Designing a minibinder against the UPF0301 protein TOL_0268

The surface this binder covers is a patch of strands and loops on TOL_0268, a UPF0301 protein from Gammaproteobacteria. It mixes nonpolar side chains and glycines with acidic and other polar residues. The binder has 71 residues and starts out meeting the patch with its third helix. Every structure and every effect on binding described here is a computed prediction, not a measurement.

Target sequence: MKEIKSLRNHLLIAMPQLEDTWFAGTVTYMCEHNQDGAMGVVLNRPLDLDFAEVCDQLEIPRLPSVNAEILCGGPVSQENGFILHREQGNWESTLNVTEQAHLTSSKDILEAIATGAGPRHYLLGLGYAGWSAQQLDKELRENSWITLEATPELIFETDIHDLYNIALSTLGISAEFLSSDAGHA

Starting binder: DPFERLLASIEALRGQNINEDERRRLDRLERMVRDFMAREDQTEEEREDVFLEVLFELFMIRGEIRRRESQ

Modelled complex:
Amino acid sequence: MKEIKSLRNHLLIAMPQLEDTWFAGTVTYMCEHNQDGAMGVVLNRPLDLDFAEVCDQLEIPRLPSVNAEILCGGPVSQENGFILHREQGNWESTLNVTEQAHLTSSKDILEAIATGAGPRHYLLGLGYAGWSAQQLDKELRENSWITLEATPELIFETDIHDLYNIALSTLGISAEFLSSDAGHA
Amino acid sequence: DPFERLLASIEALRGQNINEDERRRLDRLERMVRDFMAREDQTEEEREDVFLEVLFELFMIRGEIRRRESQ
């Protein structure tokens, strides 16, 4: 009973009808989607947090030359960190989404990143987006999201401020035309 | 009941080839779920938050088991 088409390794691009929600303008990378629910991380919502201060608070030694932008991955569990990374490694708690996309939530990868020994391509954030059973499926039927199969280039090599428009452009969609079509399915 | 389903999922994972760390995490998750179910002052927001937090950890543990089995 698990043969439902999964949006694992897809981007969810927020439709304009989500304009007044937490998800307005977001692109979410889906790490898992099955009959129990779904989980993803928002890629294009930066937090105004200083990496050095986060490392200090966690008592993680940091090379002064190492810095990272910190993202808000979603409204759930915003005190918990994640690292989405391209290169496979040997970290304590990793979900392998694809061969080129891995989600690690253990402190060891952050310690490695802080000293320059981490993966070469990564995104660091706090919190995640979650859906209970069938909730994402319902939102898809209501046209709340456009979906796009992700590539490592979209995930790791796209400026977060351009990602929304680039993802739509990959589908041949202008964000401007998307707004003019609001109100019908 | 969604929390009863979480307990069932925890038990299903406990029956797989898990290591000691995964077992301790599953025990902790079960306690977390049962302690929350016993509370009398739950809000809908608190219920959703706890559910999704447990589900996230279960996704991570399941992924670790599958990764080990595929090596």

Each trial mutates the template, meaning the best design so far, which at first is the starting binder. Mutations always refer to the binder.

Is F59Q a good idea or a bad idea for binding?

Result: A bad idea; predicted binding drops. The binder's Phe59 lies against target Glu32, Asn34, Gly37, Ala38 and Met39, all in strands. With glutamine there, no reliable bound arrangement emerges. A flexible, polar amide is probably a poor substitute for a broad, flat ring.

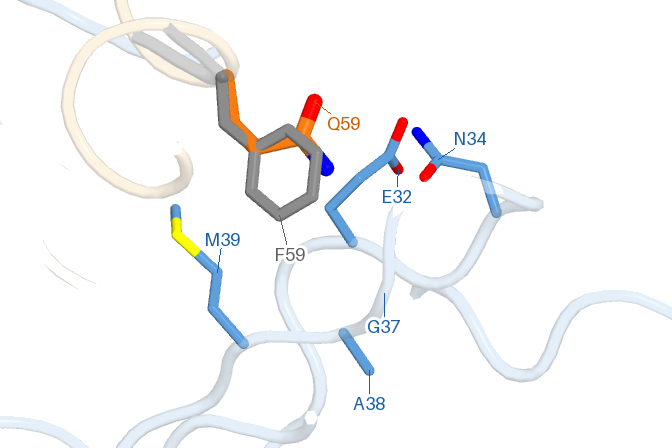
F59Q, with the old side chain in gray, the new one in orange, and target Glu32, Asn34, Gly37, Ala38 and Met39 in blue. Only one of the repeated predictions is pictured each time, with dashes for its possible hydrogen bonds; the text goes by what most predictions agree on, which may be fewer bonds.

Is the interaction likely to be reinforced by L55H?

Result: No, it is predicted to be badly undermined. The binder's Leu55 rests on target Asp36 and Gly37, and the histidine variant cannot be placed on the target with confidence. Glycine lets a neighbor come close to the backbone, so this spot may leave little room for a rigid, polar ring.

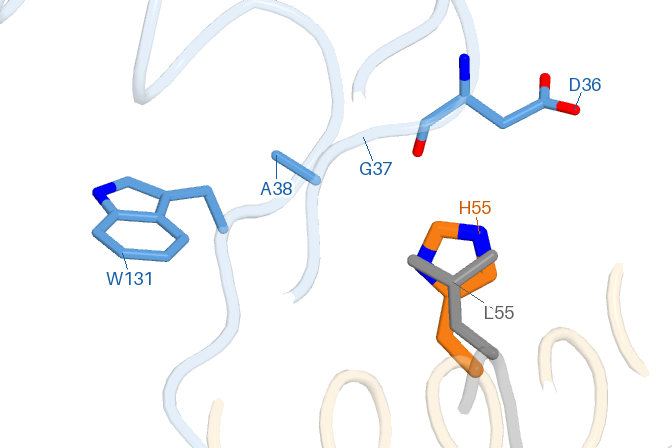
L55H beside target Asp36, Gly37, Ala38 and Trp131.

Before F56Y goes on the order sheet, does it hurt binding?

Result: Yes, predicted binding suffers. The binder's Phe56 presses against target Met39 and Tyr128, whereas tyrosine leaves the binder's placement uncertain. The only addition is a hydroxyl, which may be crowded or buried without a hydrogen-bond partner.

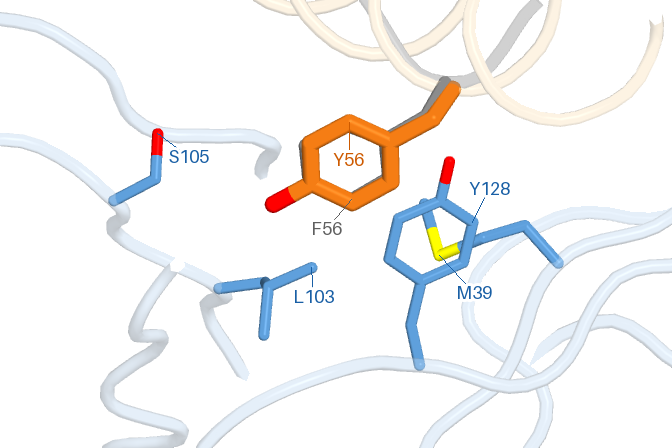
F56Y among target Met39, Leu103, Ser105 and Tyr128.

Is L52A worth making?

Result: Not for binding; little change is expected, and leucine stays. The binder's Leu52 contacts target Val76, Gly130 and Trp131, and its backbone hydrogen-bonds to target Tyr128. Alanine keeps only the Val76 contact. Meanwhile, binder Asp49 reaches that same valine and binder Arg67 hydrogen-bonds to the backbone of target Thr94, which may offset the loss.

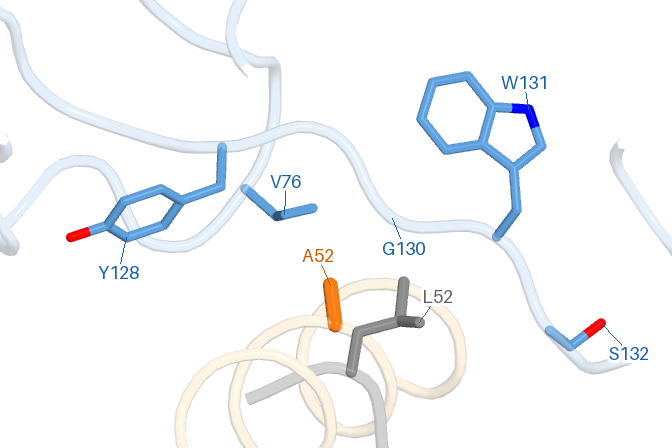
L52A with target Val76, Tyr128, Gly130, Trp131 and Ser132.

E53V together with R62W: good idea or bad?

Result: Bad; modelled binding falls. In the template, Glu53 only grazes target Ser77 and Tyr128, while Arg62 forms a salt bridge with target Asp36. The double mutant has no dependable bound structure. Losing the charge pair is a plausible cause, but this trial cannot separate the two mutations.

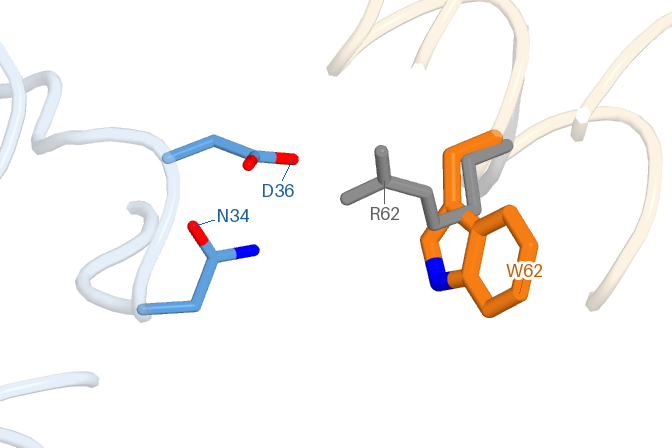
R62W near target Asn34 and Asp36.

Is E64L likely to strengthen the interaction?

Result: No, it is predicted to weaken it. In this template, Glu64 hydrogen-bonds to target Ser93, which a leucine side chain cannot do. The variant's position on the target is unresolved, so it is unclear whether the lost bond or leucine itself is responsible.

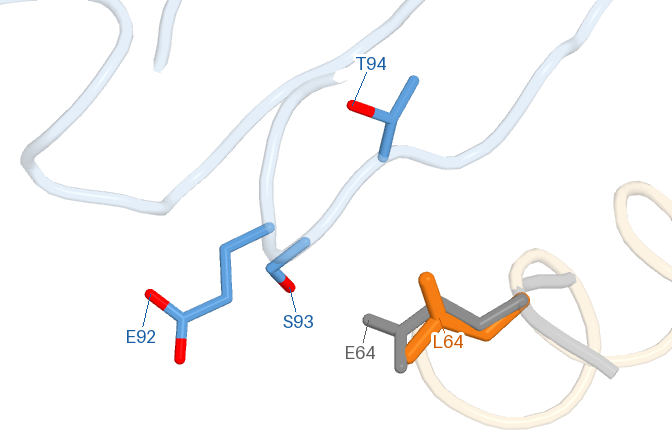
E64L alongside target Glu92, Ser93 and Thr94.

Would ordering L55V cost any binding?

Result: Yes, a great deal, by prediction. The binder's Leu55 fits against target Asp36 and Gly37, but valine yields no convincing complex. Valine is also nonpolar, yet it is shorter and branches next to the backbone, which suits helices less well. Taken with the histidine result, this suggests that leucine's shape matters.

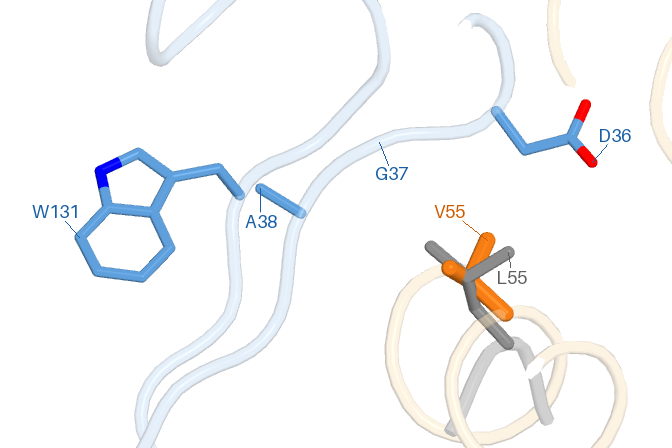
L55V facing target Asp36, Gly37, Ala38 and Trp131.

How about F51H: is it worth it?

Result: Probably, yes. A gain in binding is predicted, and F51H joins the template. The binder's His51 sits against target Ser132 as phenylalanine did, while binder Phe59 loses touch with target Asn34. These contacts do not explain the gain, though a smaller, more polar ring may be more comfortable beside a loop serine.

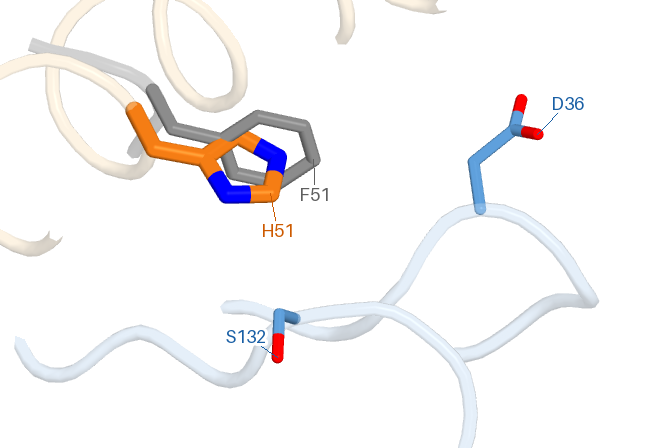
F51H with target Asp36 and Ser132.

Is F59L a good or a bad move for binding?

Result: A bad one; computed binding drops sharply. The template's Phe59 covers target Glu32, Gly37, Ala38 and Met39, and with leucine the binder finds no well-defined seat. Since both polar and nonpolar replacements lose ground, the ring's size and flatness are probably what count.

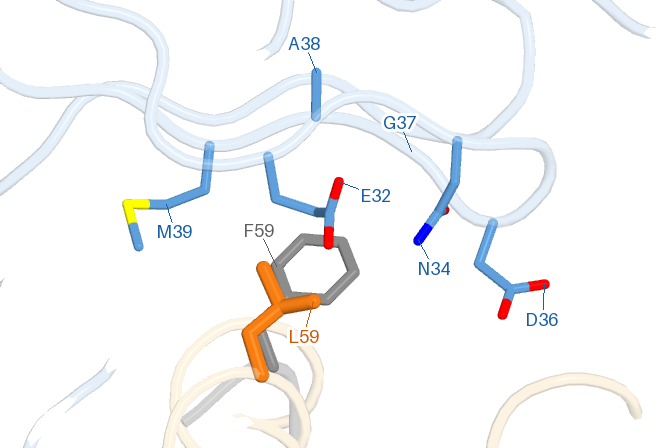
F59L over target Glu32, Asn34, Asp36, Gly37, Ala38 and Met39.

With His51 in the template, is F56Y likely to reinforce the interaction?

Result: No, a large loss is predicted. The binder's Phe56 still leans on target Met39 and Tyr128, and tyrosine again gives no trustworthy placement. A loss on two templates strengthens the inference that this site does not accommodate the hydroxyl.

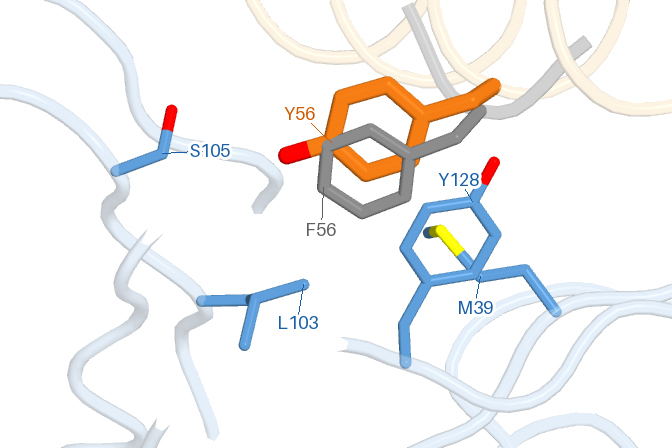
F56Y next to target Met39, Leu103, Ser105 and Tyr128.

Before ordering E53I, should we expect it to hurt binding?

Result: No, it is predicted to be essentially neutral, and the template is unchanged. Here the binder's Glu53 lies near the like-charged target Glu79, and its backbone hydrogen-bonds to target Tyr128. Isoleucine merely brushes target Val76, Ser77 and Tyr128. Relief from repulsion may balance the lost bond, or the position may simply contribute little.

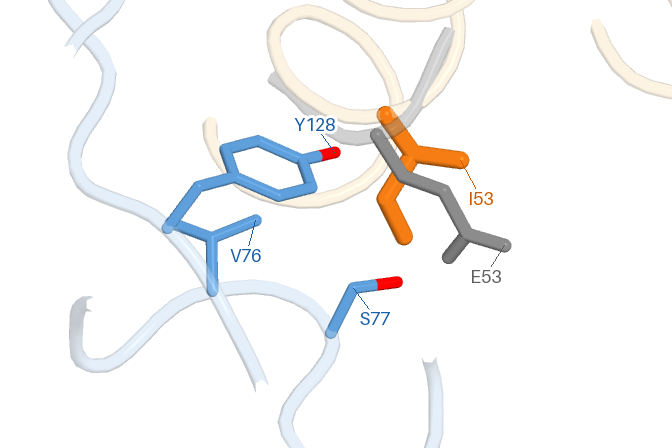
E53I near target Val76, Ser77 and Tyr128.

Are F3L and M60F worth making together?

Result: Probably, yes. Binding is predicted to improve, and both enter the template. Binder position 3, in the first helix, makes no lasting target contact before or after. In the third helix, Met60 touches target Thr94, Leu95 and Leu103, whereas Phe60 meets target Met39, Leu95, Leu103 and Ser105. The ring may fill this largely nonpolar patch better, although neither mutation is tested alone.

Contacts shift elsewhere too. Target Asp36 gains packing from binder Leu6, a hydrogen bond from binder Ser9 and, at its backbone, another from binder His51. In exchange, binder Leu52 loses its backbone bond to target Tyr128, binder Glu64 its packing against target Ser93, and binder Arg67 its bond to the backbone of target Trp91.

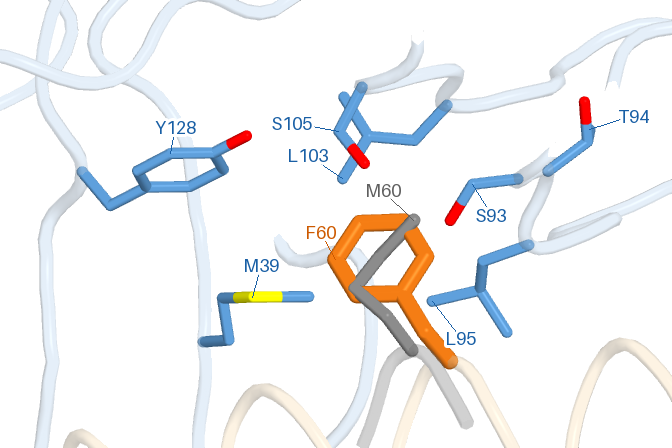
M60F among target Met39, Thr94, Leu95, Leu103 and Ser105.

R5W plus L6K: good idea or bad?

Result: Bad; predicted binding falls steeply. In the binder's first helix, Arg5 skims target Gln35, Asp36, Ala133 and Gln134, while tryptophan makes no persistent contact. Binder Leu6 rests against target Asp36, which lysine scarcely reaches despite its opposite charge. Binder Ser9 and His51 lose their hydrogen bonds to that aspartate, and binder Phe59 loses a contact with target Asn34 that this template had regained. A salt bridge from binder Arg62 to target Asp36 appears but does not make up the difference. Disruption around the aspartate may explain the loss, with neither mutation singled out.

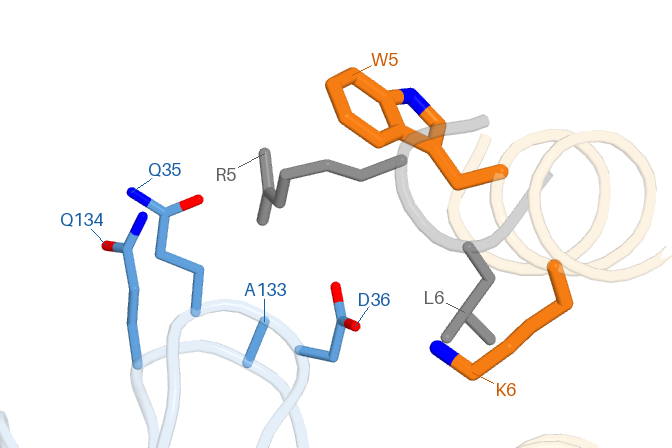
R5W and L6K with target Gln35, Asp36, Ala133 and Gln134.

Are E48D and L55F together likely to reinforce the interaction?

Result: No, they are expected to undermine it severely. The binder's Glu48 hydrogen-bonds to target Ser132, and its Leu55 nestles against target Asp36 and Gly37. After both mutations, no clear binding mode remains. Aspartate may be too short or phenylalanine too bulky. The latter fits the other results at position 55, but the two effects cannot be told apart.

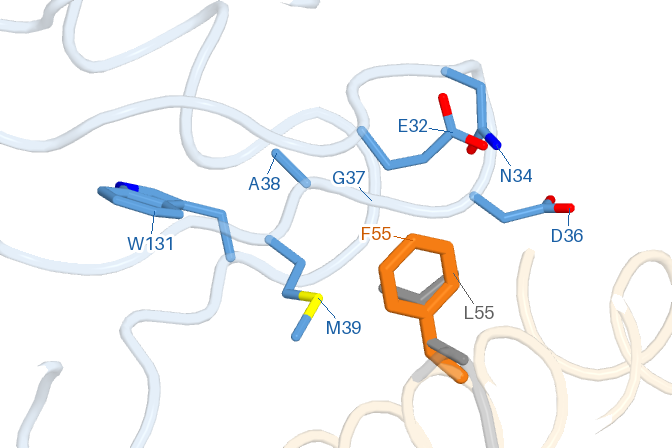
L55F amid target Asn34, Asp36, Gly37, Ala38 and Trp131.

If E64V goes on the order sheet, does binding suffer?

Result: No, modelled binding holds about steady, and glutamate stays. In this template, Glu64 only lightly touches target Glu92, Ser93 and Thr94, and valine likewise grazes Glu92 and Thr94. Binder Arg67 moves its hydrogen bond from the backbone of target Thr94 to that of target Gly89. The contrast with E64L may arise because glutamate now has no hydrogen bond to lose, though the replacement differs too.

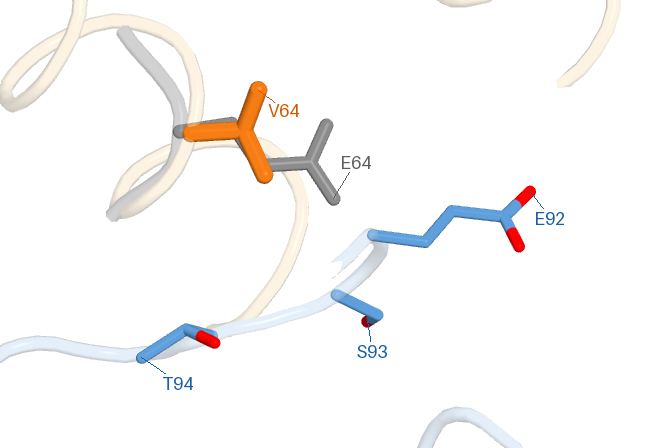
E64V beside target Glu92, Ser93 and Thr94.

The best design overall carries F3L, F51H and M60F. It is predicted to bind far better than the starting binder, and its interface is modelled with confidence.

Final binder: DPLERLLASIEALRGQNINEDERRRLDRLERMVRDFMAREDQTEEEREDVHLEVLFELFFIRGEIRRRESQ

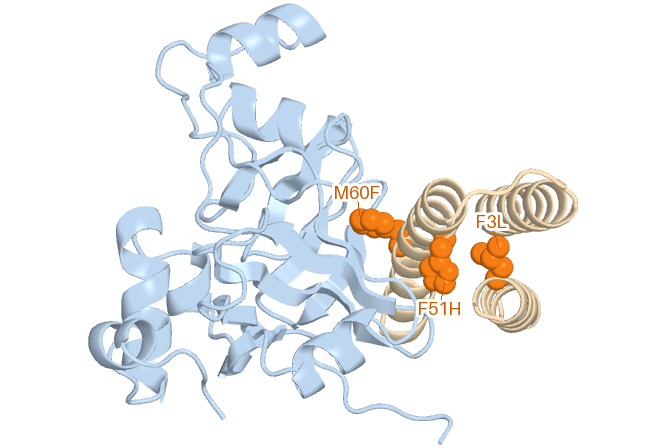
The whole final complex, with the target in pale blue, the binder in pale orange and the side chains that differ from the start as orange spheres.

For this target, the predictions favor a closely fitted nonpolar face on the binder's third helix: Leu55 against target Asp36 and Gly37, Phe56 against target Met39 and Tyr128, and Phe59 across target Glu32, Asn34, Ala38 and Met39. They also favor histidine at binder position 51, beside target Ser132, and phenylalanine at 60, against target Leu95 and Leu103, though the latter is tested only alongside F3L.

Around that face, the favored design engages target Asp36 through binder Leu6, Ser9 and His51. Binder Glu48 and Arg67 hydrogen-bond to target Ser132 and the Thr94 backbone, respectively, and binder Arg66 pairs with target Glu32 despite lying near the like-charged target Arg8. Binder positions 52 and 53 tolerate the single mutations tried, while position 64 gives mixed results. The predictions argue against reshaping Leu55, adding a hydroxyl to Phe56, removing the ring of Phe59, or disturbing the binder's contacts around target Asp36.